# Side-chain swaps in a minibinder against a PadR family regulator

The starting design is a helical minibinder of 63 residues, modelled with its first and third helices against a bacterial PadR family transcriptional regulator.

Target sequence: MSGKGLGDLERLALLAVLRLGDQAYAVSVRREIAEHTGRAASRGAVFVTLDRLERKGYLRSHMSEPTPERGGKAKRMFQVQASGIEALSTSLREIRELTRGLQVEGLPEWATS

Starting binder sequence: PPPSPEEEEERFDEEFDSIFEEALEGNGAEAEERFERFLREQGVSEEEFEEEMRALRAFLAER

Co-folded model of the target and the binder:
Amino acid sequence: MSGKGLGDLERLALLAVLRLGDQAYAVSVRREIAEHTGRAASRGAVFVTLDRLERKGYLRSHMSEPTPERGGKAKRMFQVQASGIEALSTSLREIRELTRGLQVEGLPEWATS
Amino acid sequence: PPPSPEEEEERFDEEFDSIFEEALEGNGAEAEERFERFLREQGVSEEEFEEEMRALRAFLAER
């Protein structure tokens, strides 16, 4: 759990970066999460989460080319590292194994079969 | 024509991102003060202000 497990927003951010490909930076990641899950994570929380994932080695970043729209400032673009894939795989497997076979009213069958 | 609500949100998002990135490059105290001023000038809710300030402070403390 501590130091090894992914937090909820970390898992969503890793998935969002994978979905975005070469378009992933803090703004697009936050929007991707909201569009697919309805979860409106705060802008600061997403930024801190991405920075933390990079410091853990799960993401790598590079600066994009500056554009006039940002006053000449570059965007920090993110890519998922192999270690991030491993962490995400472990997290998703853990969720899958605990949800397998649950029979609880309100849980959809696709989530528990 | 005046910017749509979506265009205004995009501008806010991009400026927010830019200020946080500057915190990575600069003096933490100056970054916190500039960010506070930005949020106040934008008129965000008190709840949003406290949440975002907490996030920046946590970010700076982890560095």
């Amino acid at each position: 759990m501590s130091g090894k497990g992914l937090g909820d927003l970390e898992r969503l951010a890793l998935l969002a970066v994978l979905r975005l490909g070469d378009q992933a930076y803090a703004v697009s990641v936050r929007r991707e999460i909201a569009e697919h899950t309805g979860r409106a994570a705060s802008r600061g929380a997403v930024f801190v989460t991405l920075d933390r994932l990079e410091r853990k080695g799960y993401l790598r970043s590079h600066m994009s080319e500056p554009t006039p729209e940002r006053g000449g400032k570059a965007k920090r673009m993110f890519q998922v590292q192999a270690s991030g894939i491993e962490a995400l795989s472990t997290s998703l497997r853990e969720i899958r194994e605990l949800t397998r076979g649950l029979q609880v009213e309100g849980l959809p069958e696709w989530a528990t079969s | 024509p005046p910017p749509s609500p979506e265009e205004e949100e995009e501008r806010f998002d991009e400026e927010f991102d830019s200020i946080f990135e500057e915190a990575l490059e600069g003096n933490g105290a100056e970054a916190e003060e500039r960010f506070e001023r930005f949020l106040r000038e934008q008129g965000v809710s008190e709840e949003e202000f406290e949440e975002e300030m907490r996030a920046l402070r946590a970010f700076l403390a982890e560095r």

The binder's Phe12, Phe16, Phe20, Leu24, Ala55 and Phe59 cover the target helix bearing Arg43, Gly44, Phe47 and Val48. Around them, acidic binder residues pair with target arginines and a lysine. All structures and binding outcomes here are computational estimates, and none has been measured. Each step modifies the incumbent, the best design up to that point.

## Step 1: E32A/E62A

The bottom line on E32A/E62A is poorer predicted binding. Binder Glu32, on helix 2, has no stable target contact, whereas Glu62, on helix 3, forms salt bridges with target Arg52 and Arg55. Losing these is the likelier cause, but the swaps are not separated and the variant cannot be placed reliably on the target.

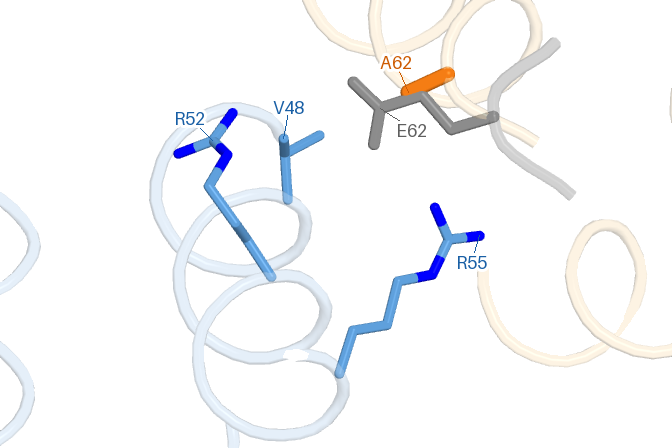
E62A, with the old side chain in gray, the new one in orange and target Val48, Arg52 and Arg55 in blue. In every panel, a dashed line is a polar contact in that particular model; a bond that most other predictions lack is treated as absent in the text.

## Step 2: F20V

With F20V, the binder is expected to bind far less tightly. Its Phe20, on helix 1, rests against target Gly44 and Phe47. The variant's placement is uncertain, but valine is probably too short to fill that space.

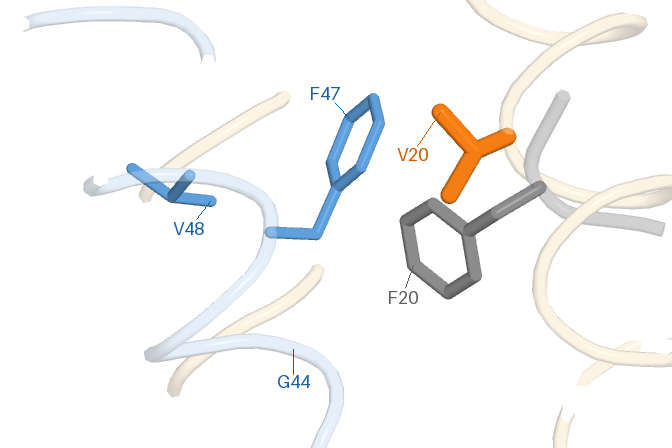
F20V beside target Gly44, Phe47 and Val48.

## Step 3: E62R

Predicted binding, given E62R, drops sharply. The swap reverses the charge that pairs with target Arg52 and Arg55. Repulsion is a reasonable inference, although no dependable model of the complex emerges.

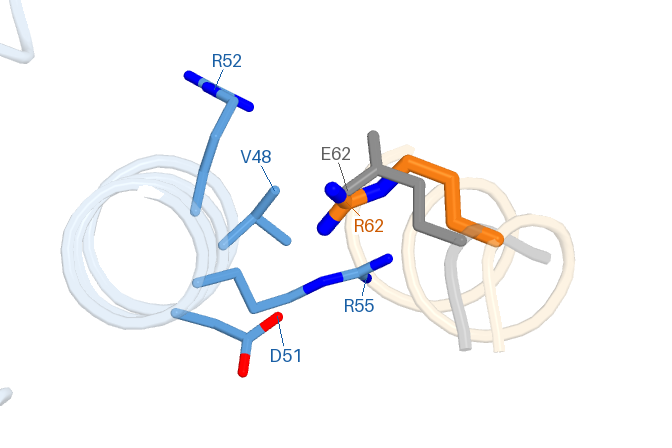
E62R near target Val48, Asp51, Arg52 and Arg55.

## Step 4: E52D

Variant E52D has lower computed affinity than the incumbent. Binder Glu52, on helix 3, hydrogen-bonds to the backbone of target Arg43 and Gly44. Aspartate keeps the charge but is one methylene shorter and may not reach; its contacts are unresolved.

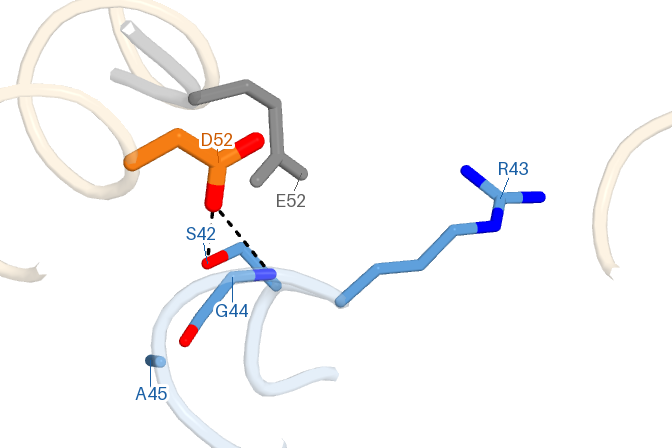
E52D beside target Ser42, Arg43, Gly44 and Ala45.

## Step 5: L24M/E62A

For L24M/E62A, the prediction comes down to poorer binding. Binder Leu24, which lies against target Phe47 from helix 1, becomes a more flexible methionine, and the acid facing target Arg52 and Arg55 is removed. The variant has no trustworthy pose, and either swap could contribute.

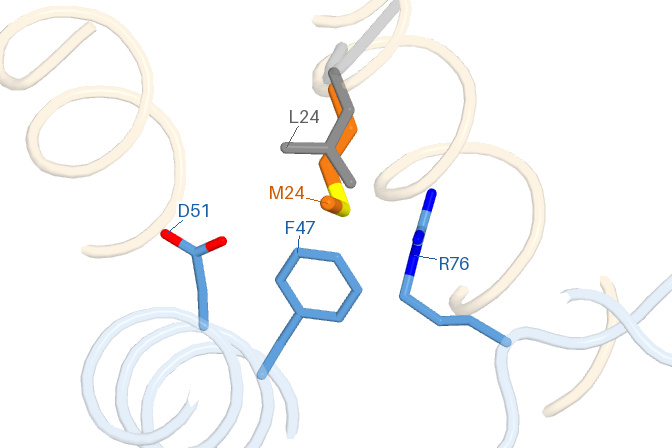
L24M near target Phe47, Asp51 and Arg76.

## Step 6: D13E

With D13E, the binder is expected to bind less tightly. Its Asp13, on helix 1, touches target Val27 and pairs with Arg31 and Arg43. A longer acid may fit this cluster poorly, though the new arrangement is uncertain. The starting design remains the incumbent.

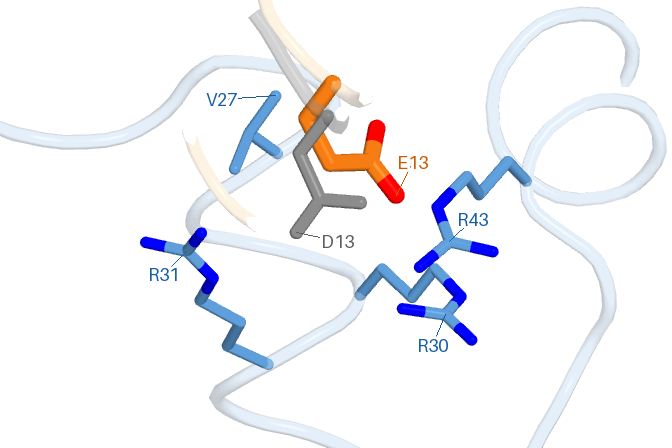
D13E laid onto the earlier design's pose, with target Val27, Arg30, Arg31 and Arg43.

## Step 7: S18D/A55W

Modelled binding, given S18D/A55W, rises greatly. On binder helix 3, Ala55 reaches only target Gly44, whereas Trp55 spreads over Gly44, Ala45 and Val48. On helix 1, Ser18 grazes target Arg70 and Lys73, whereas Asp18 forms salt bridges with Lys73 and Lys75. Binder Glu14 and Asp17 also engage target Lys75, with Glu14 giving up its bridge to target Arg70.

Wider nonpolar coverage and better charge pairing could both contribute, so neither swap takes sole credit. Both are carried forward.

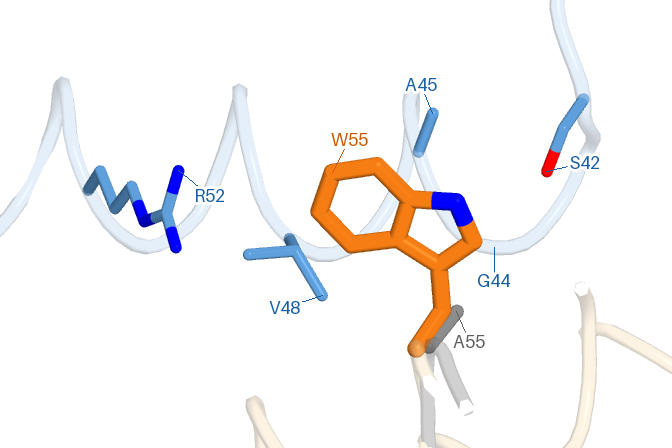
A55W with target Ser42, Gly44, Ala45, Val48 and Arg52.

## Step 8: F16E/R63E

Variant F16E/R63E has far lower predicted affinity than the new incumbent. Binder Phe16, on helix 1, covers target Arg43 and Gly44, while the binder's terminal Arg63 pairs with target Asp51 and sits near Arg55. Burying a charge at position 16 or placing an acid near target Asp51 could each be costly, but no reliable pose is available to distinguish them.

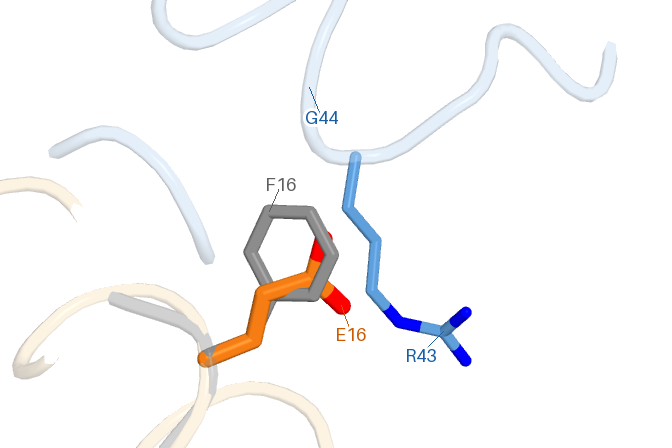
F16E beside target Arg43 and Gly44.

## Step 9: E62S

The net result of E62S is poorer predicted binding. The incumbent's Glu62 forms a salt bridge with target Arg52, whereas serine only brushes target Arg55. The missing charge pair probably accounts for the decline in this background.

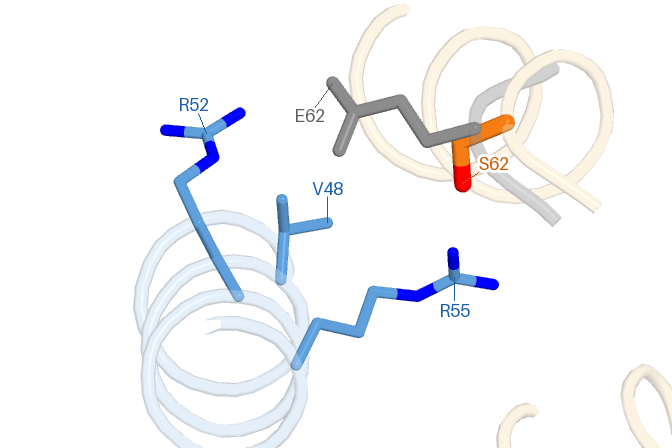
E62S near target Val48, Arg52 and Arg55.

## Step 10: F16V

With F16V, the binder is expected to bind more tightly. Valine keeps the contact with target Arg43 but loses Gly44, and binder Asp13 gains a salt bridge to target Arg30. Binder Glu14, Asp18 and Glu21 lose some packing. The smaller nonpolar side chain may let helix 1 settle more favorably against the arginines, although the contacts alone do not establish this. Val16 joins the incumbent.

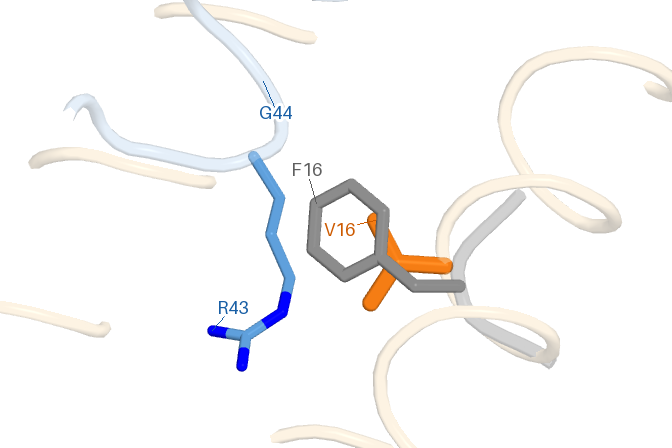
F16V beside target Arg43 and Gly44.

## Step 11: E62L

Computed binding, given E62L, drops. Binder Glu62 here has a salt bridge to target Arg52 and a backbone hydrogen bond to target Arg55, while leucine makes only glancing contact with the latter. Nonpolar bulk apparently does not replace these interactions.

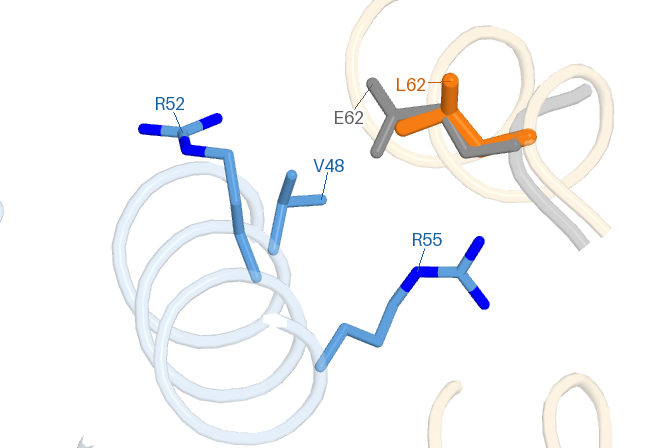
E62L near target Val48, Arg52 and Arg55.

## Step 12: R11A

Variant R11A roughly matches the incumbent in predicted affinity. Neither arginine nor alanine at this helix 1 position engages the target consistently, which plausibly explains the tolerance. The backbone hydrogen bond from binder Glu62 to target Arg55 disappears without evident cost. The swap is not retained.

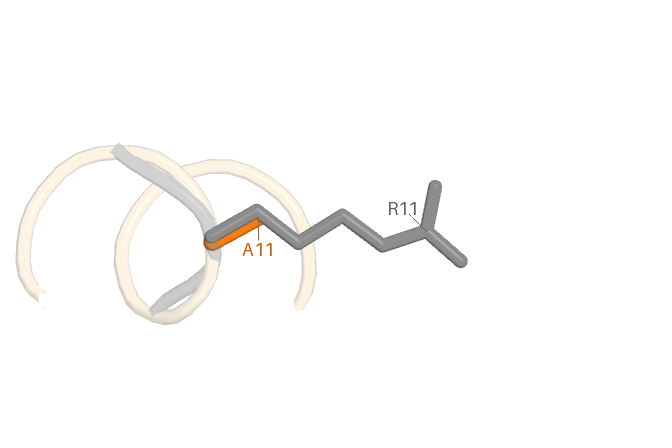
R11A, with no target residue close enough to be drawn.

## Step 13: F12G/W55M

The bottom line on F12G/W55M is much poorer predicted binding. Binder Phe12, on helix 1, leans on target Arg43, which glycine scarcely reaches. Met55 still covers target Gly44, Ala45 and Val48, as Trp55 does. Despite some new packing elsewhere, binder Glu52 loses its hydrogen bonds to the target backbone and Glu62 its bridge to target Arg52.

Glycine may weaken the helix, and losing either ring may shift the binder; the effects cannot be separated.

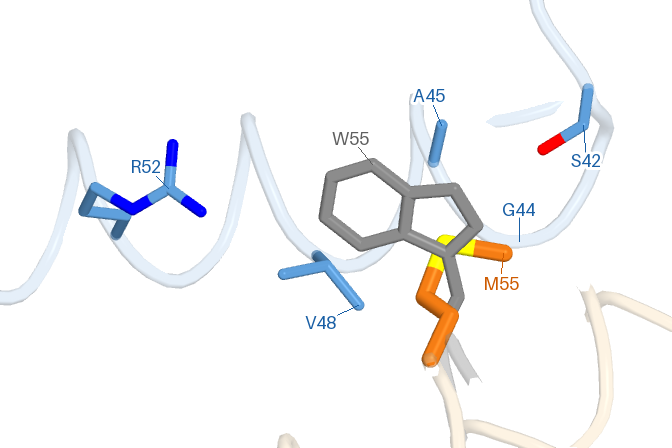
W55M with target Ser42, Gly44, Ala45, Val48 and Arg52.

## Step 14: E48D/F59R

With E48D/F59R, both on helix 3, the binder is expected to bind less tightly. Shortening its Glu48 removes a salt bridge to target Arg43. Binder Arg59 trades phenylalanine's packing against target Phe47, Val48 and Asp51 for a bridge to Asp51, a partner that binder Arg63 loses. It also brings positive charge close to target Arg55. Either swap could explain the decline.

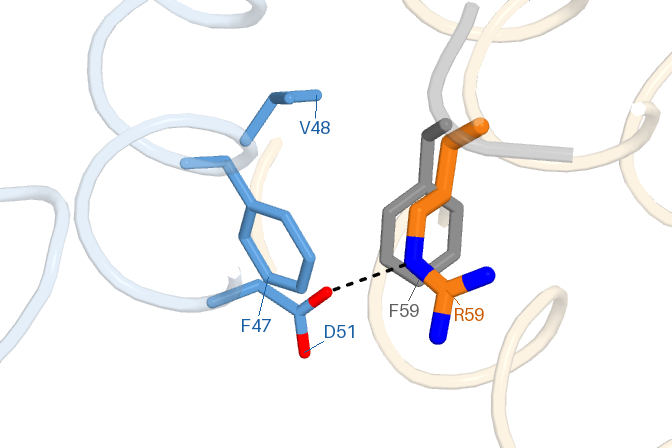
F59R beside target Phe47, Val48 and Asp51.

## Step 15: D13E

Predicted binding, given D13E in the current incumbent, drops steeply. Glutamate preserves the contacts with target Val27, Arg30 and Arg31, but merely rests against Arg43 where aspartate forms a salt bridge. Together with step 6, this suggests that the position of the carboxylate matters as well as its charge.

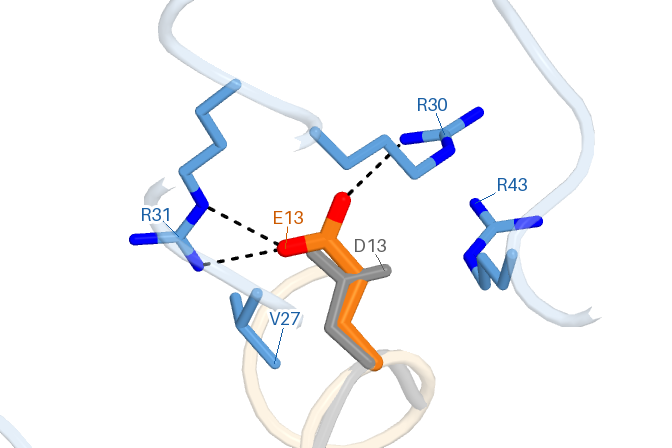
D13E among target Val27, Arg30, Arg31 and Arg43.

## Step 16: E21I

Variant E21I has higher computed affinity than the incumbent. Binder Glu21, on helix 1, pairs with target Arg76, whereas isoleucine nestles against target Phe47, Met63 and Arg76. This largely nonpolar patch seems to reward packing more than a salt bridge. Binder Glu15 and Asp18 also gain contacts with target Lys73, although binder Arg34 brings a like charge near it. Ile21 is carried forward.

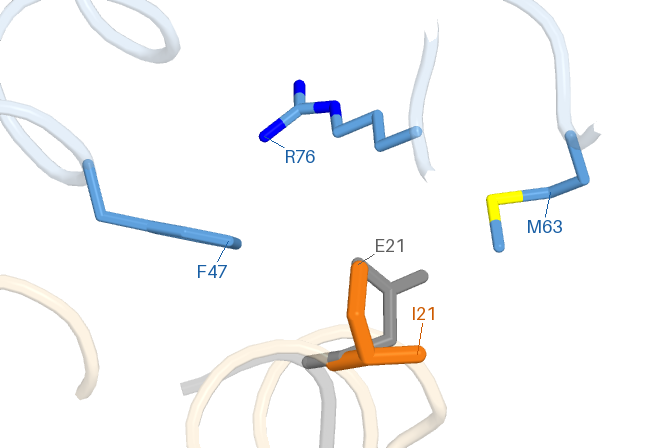
E21I beside target Phe47, Met63 and Arg76.

## Step 17: I21D

For I21D, the prediction comes down to poorer binding. Aspartate only skims target Phe47, Ala74 and Arg76, giving up isoleucine's packing, and salt bridges from binder Glu15 and Arg63 are lost. This supports a preference for nonpolar bulk at binder position 21.

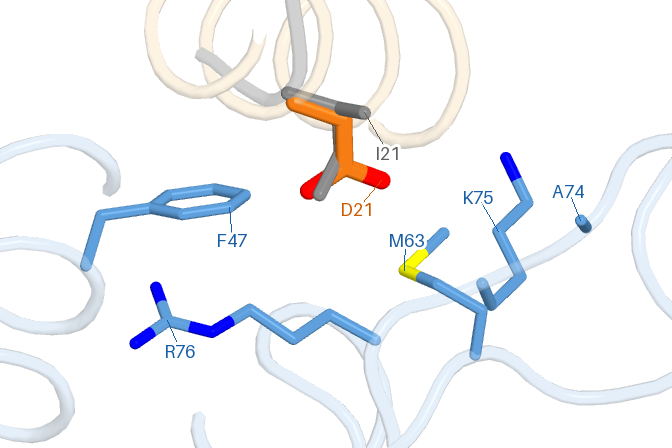
I21D near target Phe47, Met63, Ala74, Lys75 and Arg76.

## Step 18: E52M

With E52M, the binder is expected to bind far less tightly. Methionine hardly meets target Arg43 and lacks glutamate's hydrogen bonds to the backbone of Arg43 and Gly44. Contacts along helix 1 also rearrange, with binder Asp13 losing target Arg30 and binder Phe20 losing target Gly44. Read alongside E52D, this suggests an anchor that needs both a carboxylate and sufficient reach.

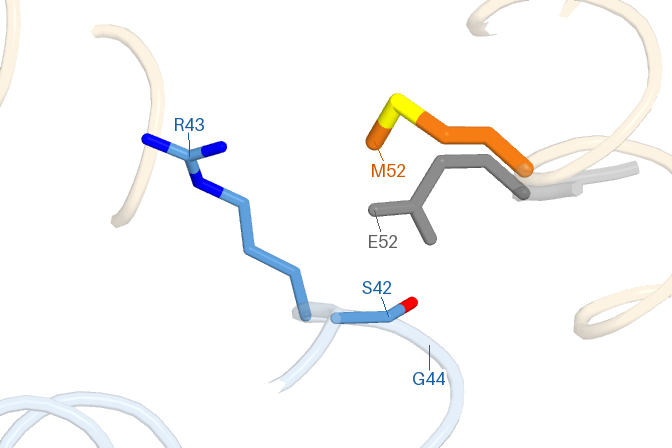
E52M beside target Ser42, Arg43 and Gly44.

## Step 19: L24M/E62A

Modelled binding, given L24M/E62A, stays about level. Binder Met24 lies against target Arg76 just as Leu24 now does, while Ala62 gives up the bridge to target Arg52 and only grazes Arg55. The same pair is unfavorable in step 5, so the remodelled interface may depend less on these positions. The incumbent is unchanged.

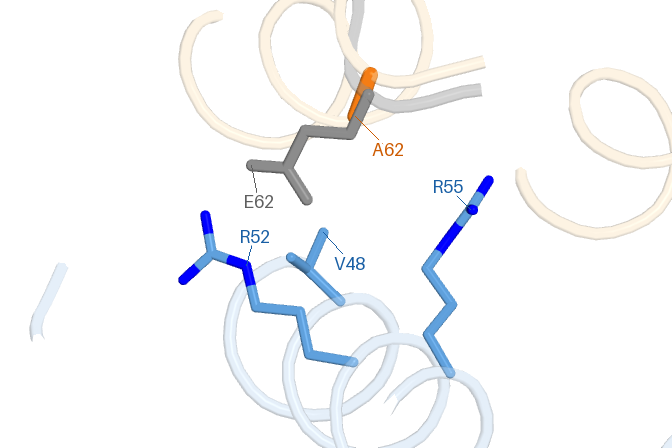
E62A near target Val48, Arg52 and Arg55.

## The design carrying F16V/S18D/E21I/A55W

The best design overall is the incumbent from step 16. It is predicted to bind far better than the starting design, and its interface is modelled with confidence.

Final binder sequence: PPPSPEEEEERFDEEVDDIFIEALEGNGAEAEERFERFLREQGVSEEEFEEEMRWLRAFLAER

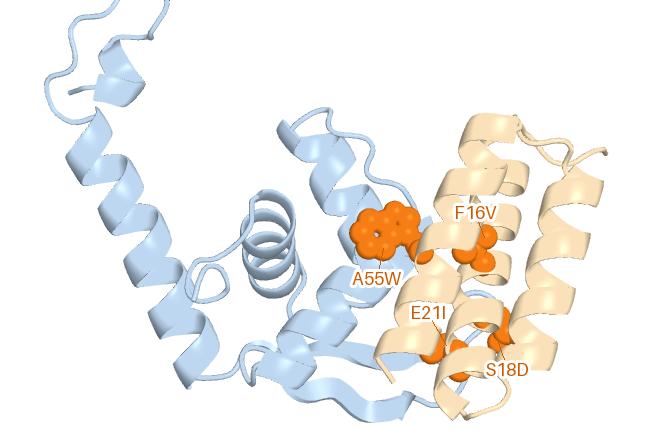
The whole final complex, with the target in pale blue, the binder in pale orange and the F16V/S18D/E21I/A55W side chains as orange spheres.

## What the target wants from a binder

The predictions favor nonpolar cover over target Gly44, Ala45, Phe47 and Val48, supplied by binder Phe20, Trp55 and Phe59 and extended toward target Met63 by Ile21. Beside target Arg43, they favor valine over phenylalanine at binder position 16, with Phe12 retained. The evidence for binder positions 12, 55 and 59 comes only from paired swaps, as does that for Asp18 near the target's lysines.

They also favor acids of particular lengths: aspartate at binder position 13, among target Arg30, Arg31 and Arg43, and glutamate at position 52, against the backbone of target Arg43 and Gly44. Binder Glu48 adds a salt bridge to target Arg43, though it is never tested alone. Glutamate is generally preferred at binder position 62, although the final design tolerates alanine there alongside L24M.

The changes to avoid in the binder, on these predictions, are altering acid length at 13 or 52, removing the carboxylate at 52, shrinking Phe20, placing an acid at 21 and putting a positive charge at 62.